# Substitutions in a minibinder against a haloacid dehalogenase

The starting design was a 79-residue minibinder that laid two helices against a haloacid dehalogenase from Fastidiosibacteraceae. All structures and effects described here were computed, and none was confirmed by experiment.

Target sequence: MIYIHPKTQALIFDCDGTIADTMVIHNEAWHTIAQRYRFNLSPDELAHYNGIPTLQILQMLTTSEDKKRFDLHKMVHEKENLAEEKMDRVIAIQPVLDLINRYHQKLPMVVISGGMRRNVVKTLEALDIASHFEFIITADDDHPTKDTPEAFTLIADRLGVDHDKCHVFEDGKPGLINAVKANMMVTDIRTFYP

Starting binder sequence: MATREEREEEREERLEILEERFEVLDDILEEGIEIFQKELENADEESEEKIVKAYNRFMFLANVAAANLLEEYEEVEEE

Modelled complex:
Amino acid sequence: MIYIHPKTQALIFDCDGTIADTMVIHNEAWHTIAQRYRFNLSPDELAHYNGIPTLQILQMLTTSEDKKRFDLHKMVHEKENLAEEKMDRVIAIQPVLDLINRYHQKLPMVVISGGMRRNVVKTLEALDIASHFEFIITADDDHPTKDTPEAFTLIADRLGVDHDKCHVFEDGKPGLINAVKANMMVTDIRTFYP
Amino acid sequence: MATREEREEEREERLEILEERFEVLDDILEEGIEIFQKELENADEESEEKIVKAYNRFMFLANVAAANLLEEYEEVEEE
């Protein structure tokens, strides 16, 4: 069971790897794209960029010569389509789903994800929790990425909640570091994995 | 064998102790979080990773402690 400090006034969730057990699906999609376009991609690099939007990851992984040959936006769509094809059975990370259902209508809840809106919304609908959130932030939105603390502080400001009364749930290093830098309580969901 | 009244008094005393332990847990959580956040303000890139790792371990231990307290609380409620 995930414990929440009584001072907490808002909950902020990552989606993939935090709410939904979907990281294998995304890693498989990345592997396929890396093979199609013949660029190197190690598991350590994927872990390093966990939570960063697909387009930014591709920009960091491709050379100037690759960018002359590749349409990065097309690669984003291909990667996201591959992931979507395998989301016919979304499995929740149960301690997080239990937490969301426990605080539904008691605390405001928000999703922030590096994924595309189509996939994030499909995931939340499959788990019957899409309506539980005040708003959902995705890679489609004009919002700071999780490699800055502003990704989190702007959410708190929009909610009208003090930063130190927000609790962030994440499985990716950029989000974990920057949520702490945002002066928020943070839980690494990987400590609750089976 | 304890009377019904004696069992209810013992139950109430156990609940009070558990509530005090939750208050201690909450104080430890708040103090610990503040320390880690302050250390992170002064950290270089290498230190950031170590501080966040320590923070994650601290938060995990707090969750273990909270889970144990919740189990005890639920057991008392069921008696």
């Amino acid at each position: 069971m995930i414990y929440i400090h009584p001072k907490t006034q808002a909950l902020i969730f990552d989606c993939d790897g935090t709410i939904a057990d979907t990281m294998v699906i995304h890693n498989e999609a990345w592997h396929t794209i890396a093979q199609r376009y013949r660029f190197n991609l190690s598991p350590d690099e994927l872990a390093h960029y966990n939570g960063i939007p697909t387009l930014q990851i591709l920009q960091m992984l491709t050379t100037s010569e690759d960018k002359k040959r590749f349409d990065l936006h097309k690669m984003v769509h291909e990667k996201e389509n591959l992931a979507e094809e395998k989301m016919d059975r979304v499995i929740a990370i149960q301690p997080v789903l239990d937490l969301i259902n426990r605080y539904h209508q008691k605390l405001p809840m928000v999703v922030i994800s590096g994924g595309m809106r189509r996939n994030v919304v499909k995931t939340l609908e499959a788990l019957d929790i899409a309506s539980h959130f005040e708003f959902i932030i995705t890679a489609d939105d004009d919002h700071p990425t999780k490699d800055t603390p502003e990704a989190f502080t702007l959410i708190a400001d929009r909610l009208g909640v003090d930063h130190d009364k927000c609790h962030v749930f994440e499985d990716g290093k950029p989000g974990l570091i920057n949520a702490v830098k945002a002066n928020m309580m943070v839980t690494d969901i990987r400590t609750f994995y089976p | 064998m304890a009377t019904r009244e004696e069992r209810e008094e013992e139950r109430e005393e156990r609940l009070e102790i558990l509530e005090e332990r939750f208050e201690v847990l909450d104080d430890i959580l708040e103090e610990g979080i503040e320390i880690f956040q302050k250390e992170l303000e002064n950290a270089d890139e290498e230190s950031e990773e170590k501080i966040v790792k320590a923070y994650n371990r601290f938060m995990f231990l707090a969750n273990v402690a909270a889970a144990n307290l919740l189990e005890e609380y639920e057991e008392v409620e069921e008696e």

Binder helix 1 met the target's N-terminal loop, with Phe22, Leu25, Asp26 and Leu29 around target Tyr3, and continued past target Met185 to Val180 and Lys181. Helix 2 ran back from target Lys173 and Ile177, across the strand bearing Val186 and Asp188, to Met1. Each mutant was compared with the parent sequence, the best design at that point.

## A66G

Binder Ala66, in helix 2, rested against target Tyr3. In the prediction, A66G left the binder holding the target more tightly, and it was carried forward. Gly66 only grazed the tyrosine, but binder Leu29 reached target His5, and binder Asn63 gained contact with target Ile2 and a hydrogen bond to the Met1 backbone. Removing the methyl group may have let the loop settle closer.

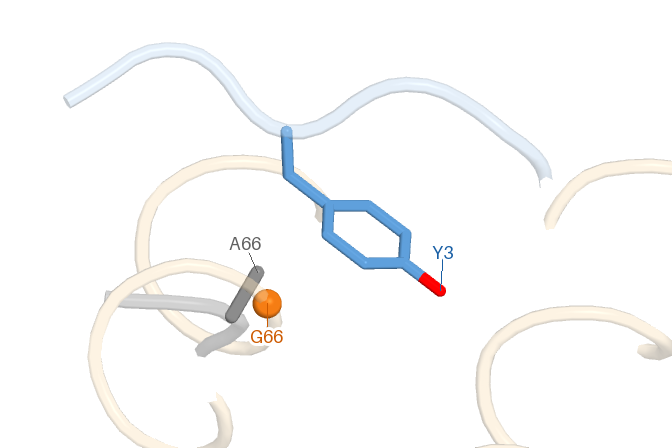
A66G beside target Tyr3, with the old side chain in gray, the new residue in orange and the target in blue. Each close-up shows one of several predicted models, with close polar atoms joined by dashes; the text follows the consensus of the predictions, so the two can differ.

## L70Y

Binder Leu70, late in helix 2, touched target Met1 and Tyr3. When L70Y was introduced into the parent sequence, predicted binding held steady, and leucine was retained. Tyr70 contacted only target Met1, suggesting that this edge of the interface had room for a ring but gained nothing from it.

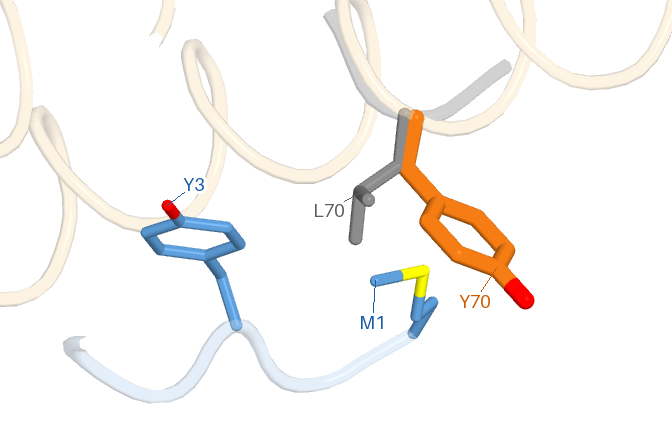
L70Y with target Met1 and Tyr3.

## A67L

Binder Ala67, in helix 2, lay against target Met1. A67L amounted to a large downgrade in modelled binding and was dropped. Leu67 still touched Met1, but binder Leu70 no longer did, and the distant salt bridge from binder Glu49 to target Lys173 disappeared. The bulkier side chain may have crowded the target's N-terminus.

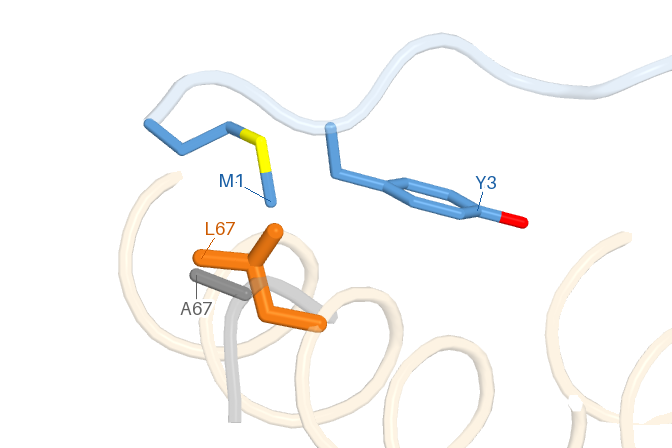
A67L with target Met1 and Tyr3.

## I33R

Binder Ile33, in helix 1, contacted target Met185. The prediction for I33R was enhanced binding, and it joined the parent sequence. Arg33 stretched along target Asp164, Asn183, Met184 and Met185, hydrogen-bonding to Asn183. Binder Gln37 moved its hydrogen bond from the backbone of target Met184 to that of Lys181, while binder Glu30 lost its salt bridge to target Lys7. Arginine's long stem probably preserved the nonpolar contact while its tip reached polar partners.

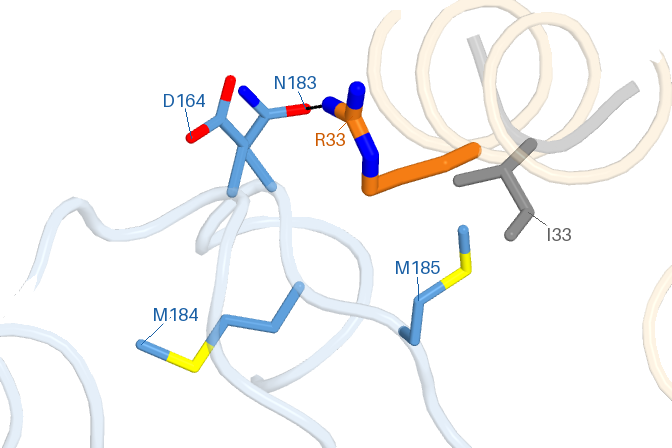
I33R with target Asp164, Asn183, Met184 and Met185.

## M59R

Binder Met59, in helix 2, lightly brushed target His167, Val186 and Thr187. M59R made predicted binding much weaker and was discarded. The mutant could not be placed reliably on the target, so no contacts explained the loss. One possibility is that a charged group was poorly accommodated against these strands.

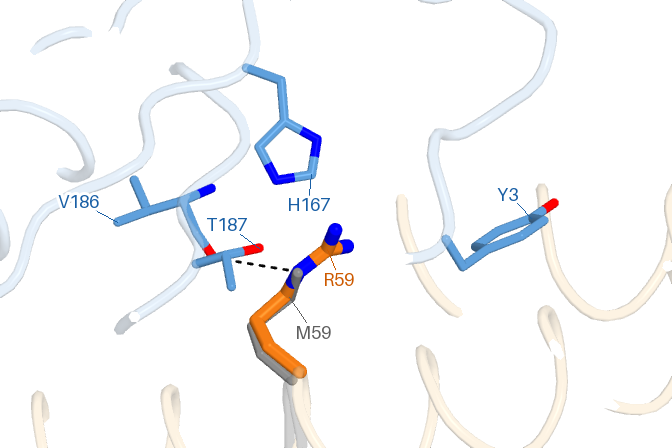
M59R with target Tyr3, His167, Val186 and Thr187.

## G66L

Binder Gly66 made only glancing contact with target Tyr3. G66L was predicted to be a major setback, and glycine stayed. Leu66 met target His5, while binder Phe22, Leu25 and Asp26 lost their interactions with Tyr3. Phe22 moved onto target Pro6, and Asp26 bonded to target His5 and Lys7. The order of glycine, then alanine, then leucine suggested that bulk here displaced the loop.

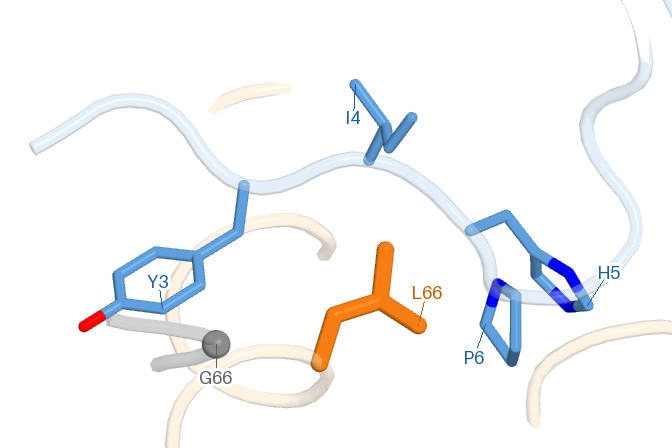
G66L with target Tyr3, Ile4, His5 and Pro6.

## L25Y/L40Q

In binder helix 1, Leu25 touched target Tyr3, and Leu40 covered target Val180 and Lys181. As modelled, L25Y/L40Q left the binder attached far less tightly, and the pair was rejected. No dependable arrangement of the complex emerged. Crowding by tyrosine or the loss of a hydrophobic contact to glutamine could have been responsible, but the effects were not separated.

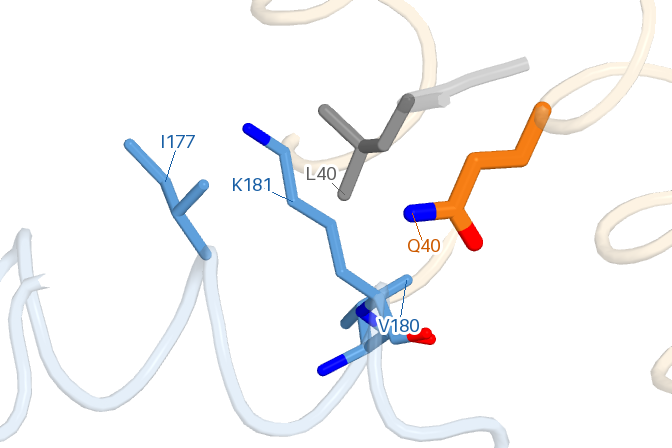
L40Q with target Ile177, Val180 and Lys181.

## L29I

Binder Leu29, in helix 1, sat against target Tyr3 and His5. When L29I was introduced, computed binding declined sharply, so leucine remained. Ile29 scarcely reached His5 and lost Tyr3. Binder Leu70 also left Tyr3, and binder Arg33 no longer lay against target Asn183. Because the isomers are equal in size and similarly hydrophobic, branching nearer the backbone probably spoiled the fit.

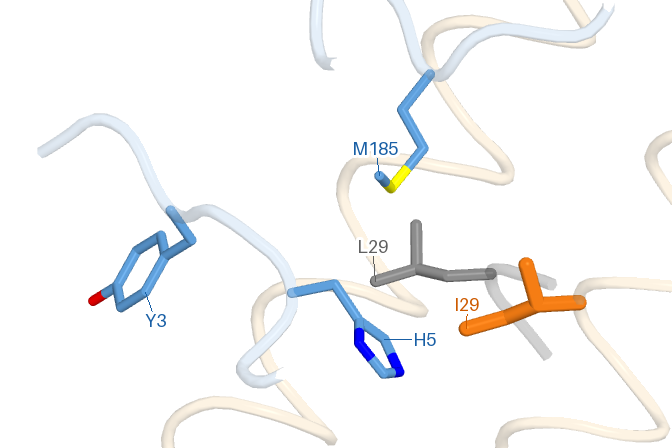
L29I with target Tyr3, His5 and Met185.

## R33K/L40E/L70M

Binder Arg33 hydrogen-bonded to target Asn183, Leu40 touched target Val180 and Lys181, and Leu70 met target Met1 and Tyr3. R33K/L40E/L70M represented a severe downgrade in expected binding and was not kept. Its position on the target was too uncertain to interpret. Like L25Y/L40Q, it put a polar residue beside target Val180, which hinted at a need for Leu40 without isolating it.

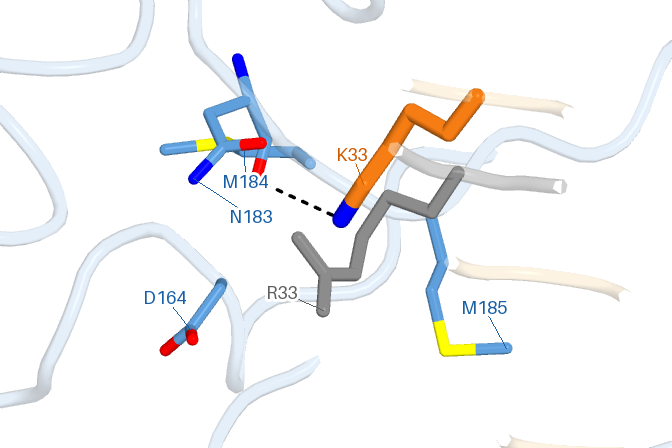
R33K with target Asp164, Asn183, Met184 and Met185.

## D26N/F60K

Binder Asp26, in helix 1, hydrogen-bonded to target Tyr3, made a backbone hydrogen bond with His5 and touched Pro6. Binder Phe60, in helix 2, leaned on target Thr191. The predicted verdict on D26N/F60K was enhanced binding, and both substitutions were carried forward.

Asn26 preserved the aspartate's contacts, whereas Lys60 found no lasting partner. Binder Val52 gained target Leu176, and binder Glu48 lost its salt bridge to target Lys181. The hydrogen bonds at position 26 apparently needed no charge, but the contacts did not clearly explain the gain.

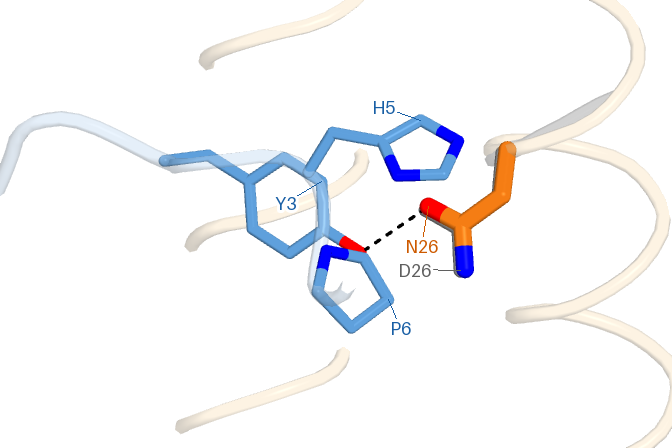
D26N with target Tyr3, His5 and Pro6.

## E30D

Binder Glu30, in helix 1, touched and hydrogen-bonded to target His5. E30D made no appreciable difference to predicted binding, and glutamate was kept. Asp30 formed the same interactions, so the histidine seemed within reach of either acidic side chain.

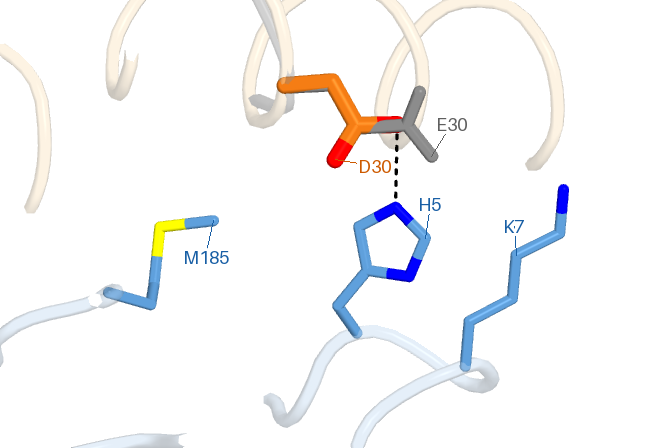
E30D with target His5, Lys7 and Met185.

## N26Y/N56I

Binder Asn26 hydrogen-bonded to target Tyr3 and His5, and binder Asn56, in helix 2, to target Asp188. N26Y/N56I was a large predicted setback and was set aside. Those hydrogen bonds vanished. Tyr26 bonded to target Lys7 instead, Ile56 turned to target Leu176 and Val180, and binder Arg33 and Gln37 lost some of their contacts. The new interactions probably could not replace the polar pairings, although neither substitution was tested alone.

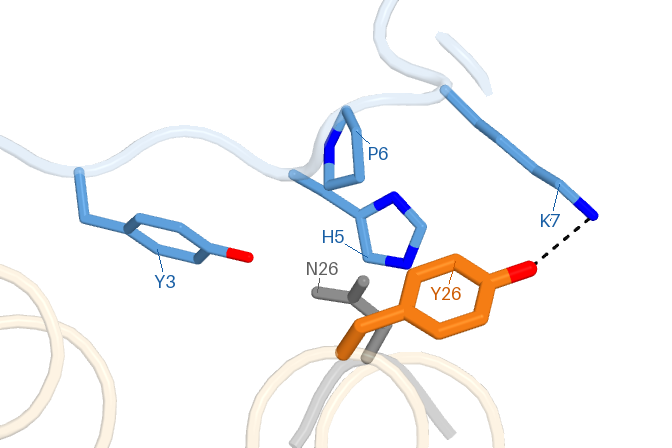
N26Y with target Tyr3, His5, Pro6 and Lys7.

## F36E/E49R

Binder Phe36, in helix 1, skimmed target Val180, while binder Glu49, in helix 2, by then had no consistent partner. F36E/E49R was computed to leave the target held far less tightly, and the parent sequence stood. Glu36 lay near the negative charge of target Asp188, and Arg49 remained unpaired. Binder Gln37 lost target Lys181, and binder Val52 lost target Leu176. Repulsion from Asp188 was a plausible cause, though the charge reversal at position 49 may have contributed.

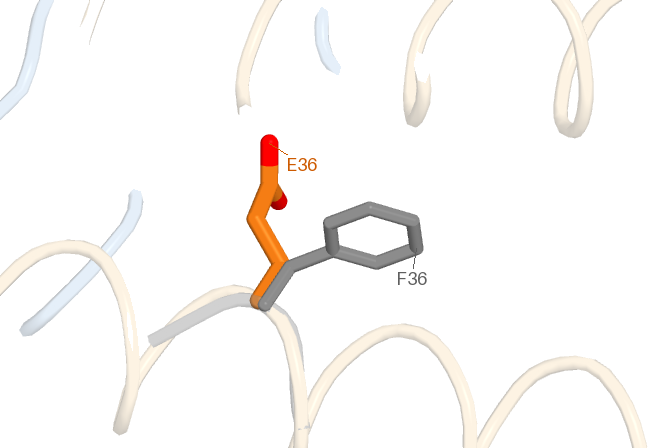
F36E with the old binder laid onto the new pose and no target residue close enough to be drawn.

## F22L/E49D/Y55H

Binder Phe22, in helix 1, touched target Tyr3. In helix 2, Glu49 was unpaired, and Tyr55 lay on target Val180 and Val186, hydrogen-bonding to the Val186 backbone. When F22L/E49D/Y55H was introduced, predicted binding improved, and the mutant became the parent sequence.

Leu22 and His55 kept their predecessors' contacts with smaller side chains. Binder Asp49 and Glu48 both formed salt bridges to target Lys173, and binder Ala67 gained contact with target Met1. The charge pairing may have helped, but no single substitution could be credited.

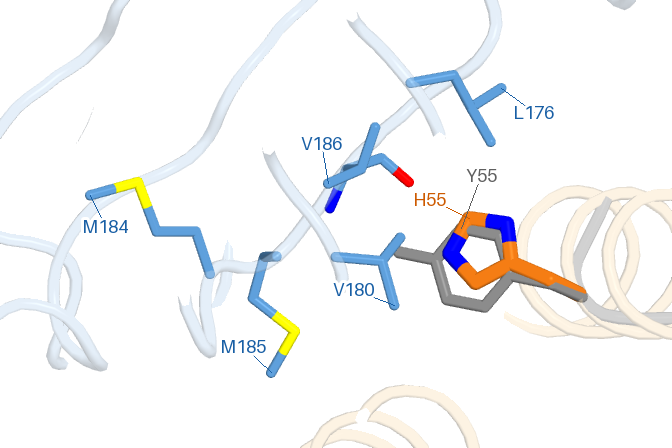
Y55H with target Leu176, Val180, Met184, Met185 and Val186.

## M59S/K60Y

In binder helix 2, Met59 made slight contact with target His167, Val186 and Thr187, and Lys60 with target Thr191. M59S/K60Y came out as a steep downgrade in modelled binding and was not adopted. Ser59 grazed target Val186, and Tyr60 grazed target Met1 and Tyr3. The binder shifted, and its Leu22, Leu25 and Asn26 lost their hold on Tyr3. Together with M59R, this suggested that methionine filled a useful space, although Tyr60 could also have driven the shift.

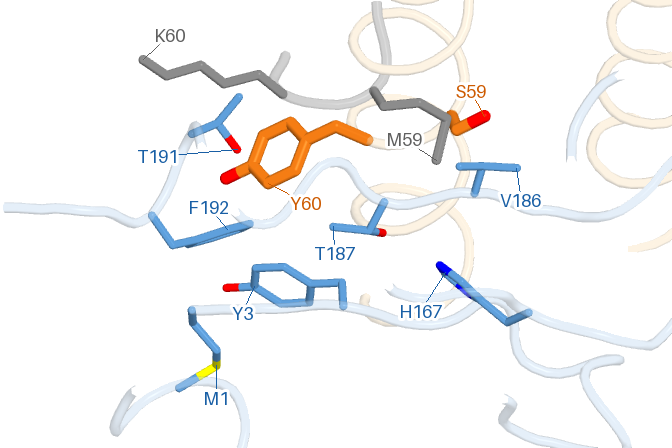
M59S/K60Y with target Met1, Tyr3, His167, Val186, Thr187, Thr191 and Phe192.

## F22L/D26N/I33R/E49D/Y55H/F60K/A66G

The best design overall combined these seven substitutions. It was predicted to bind far better than the starting design, and its interface was modelled with confidence.

Final binder sequence: MATREEREEEREERLEILEERLEVLNDILEEGREIFQKELENADEESEDKIVKAHNRFMKLANVAGANLLEEYEEVEEE

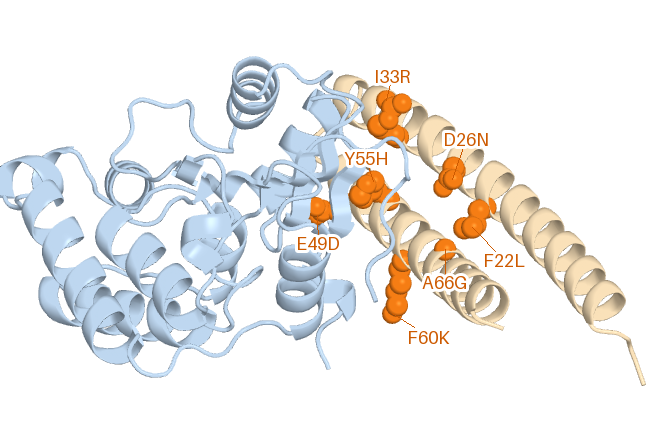
The whole final complex, with the target in pale blue, the binder in pale orange and side chains that differ from the start as orange spheres.

## What the predictions favored

At the target's N-terminal loop, the predictions favored a close hydrophobic fit around Tyr3 from binder leucines 22, 25 and 29, with leucine's shape important at 29. Binder Asn26 and Asn63 supplied hydrogen bonds, and small residues, glycine at 66 and alanine at 67, appeared to leave the loop room. Binder position 30 accepted either acid, and position 70 leucine or tyrosine.

Further along, the favored binder carried arginine at 33 and glutamine at 37 for the target surface around Asn183, and nonpolar Leu40 and Val52 against the helix bearing target Ile177. It had a hydrogen-bonding ring at 55 for target Val186, asparagine at 56 for target Asp188, and acids at 48 and 49 for target Lys173. Several of these features were retained throughout or changed only in combination.

The predictions disfavored leucine at binder positions 66 and 67, isoleucine at 29 and arginine at 59. Less directly, the combined mutants argued against polar residues at 40, an acid at 36, a short side chain at 59, and giving up the original hydrogen bonds at 26 and 56. Light contact with the target did not mean that a position was free to change.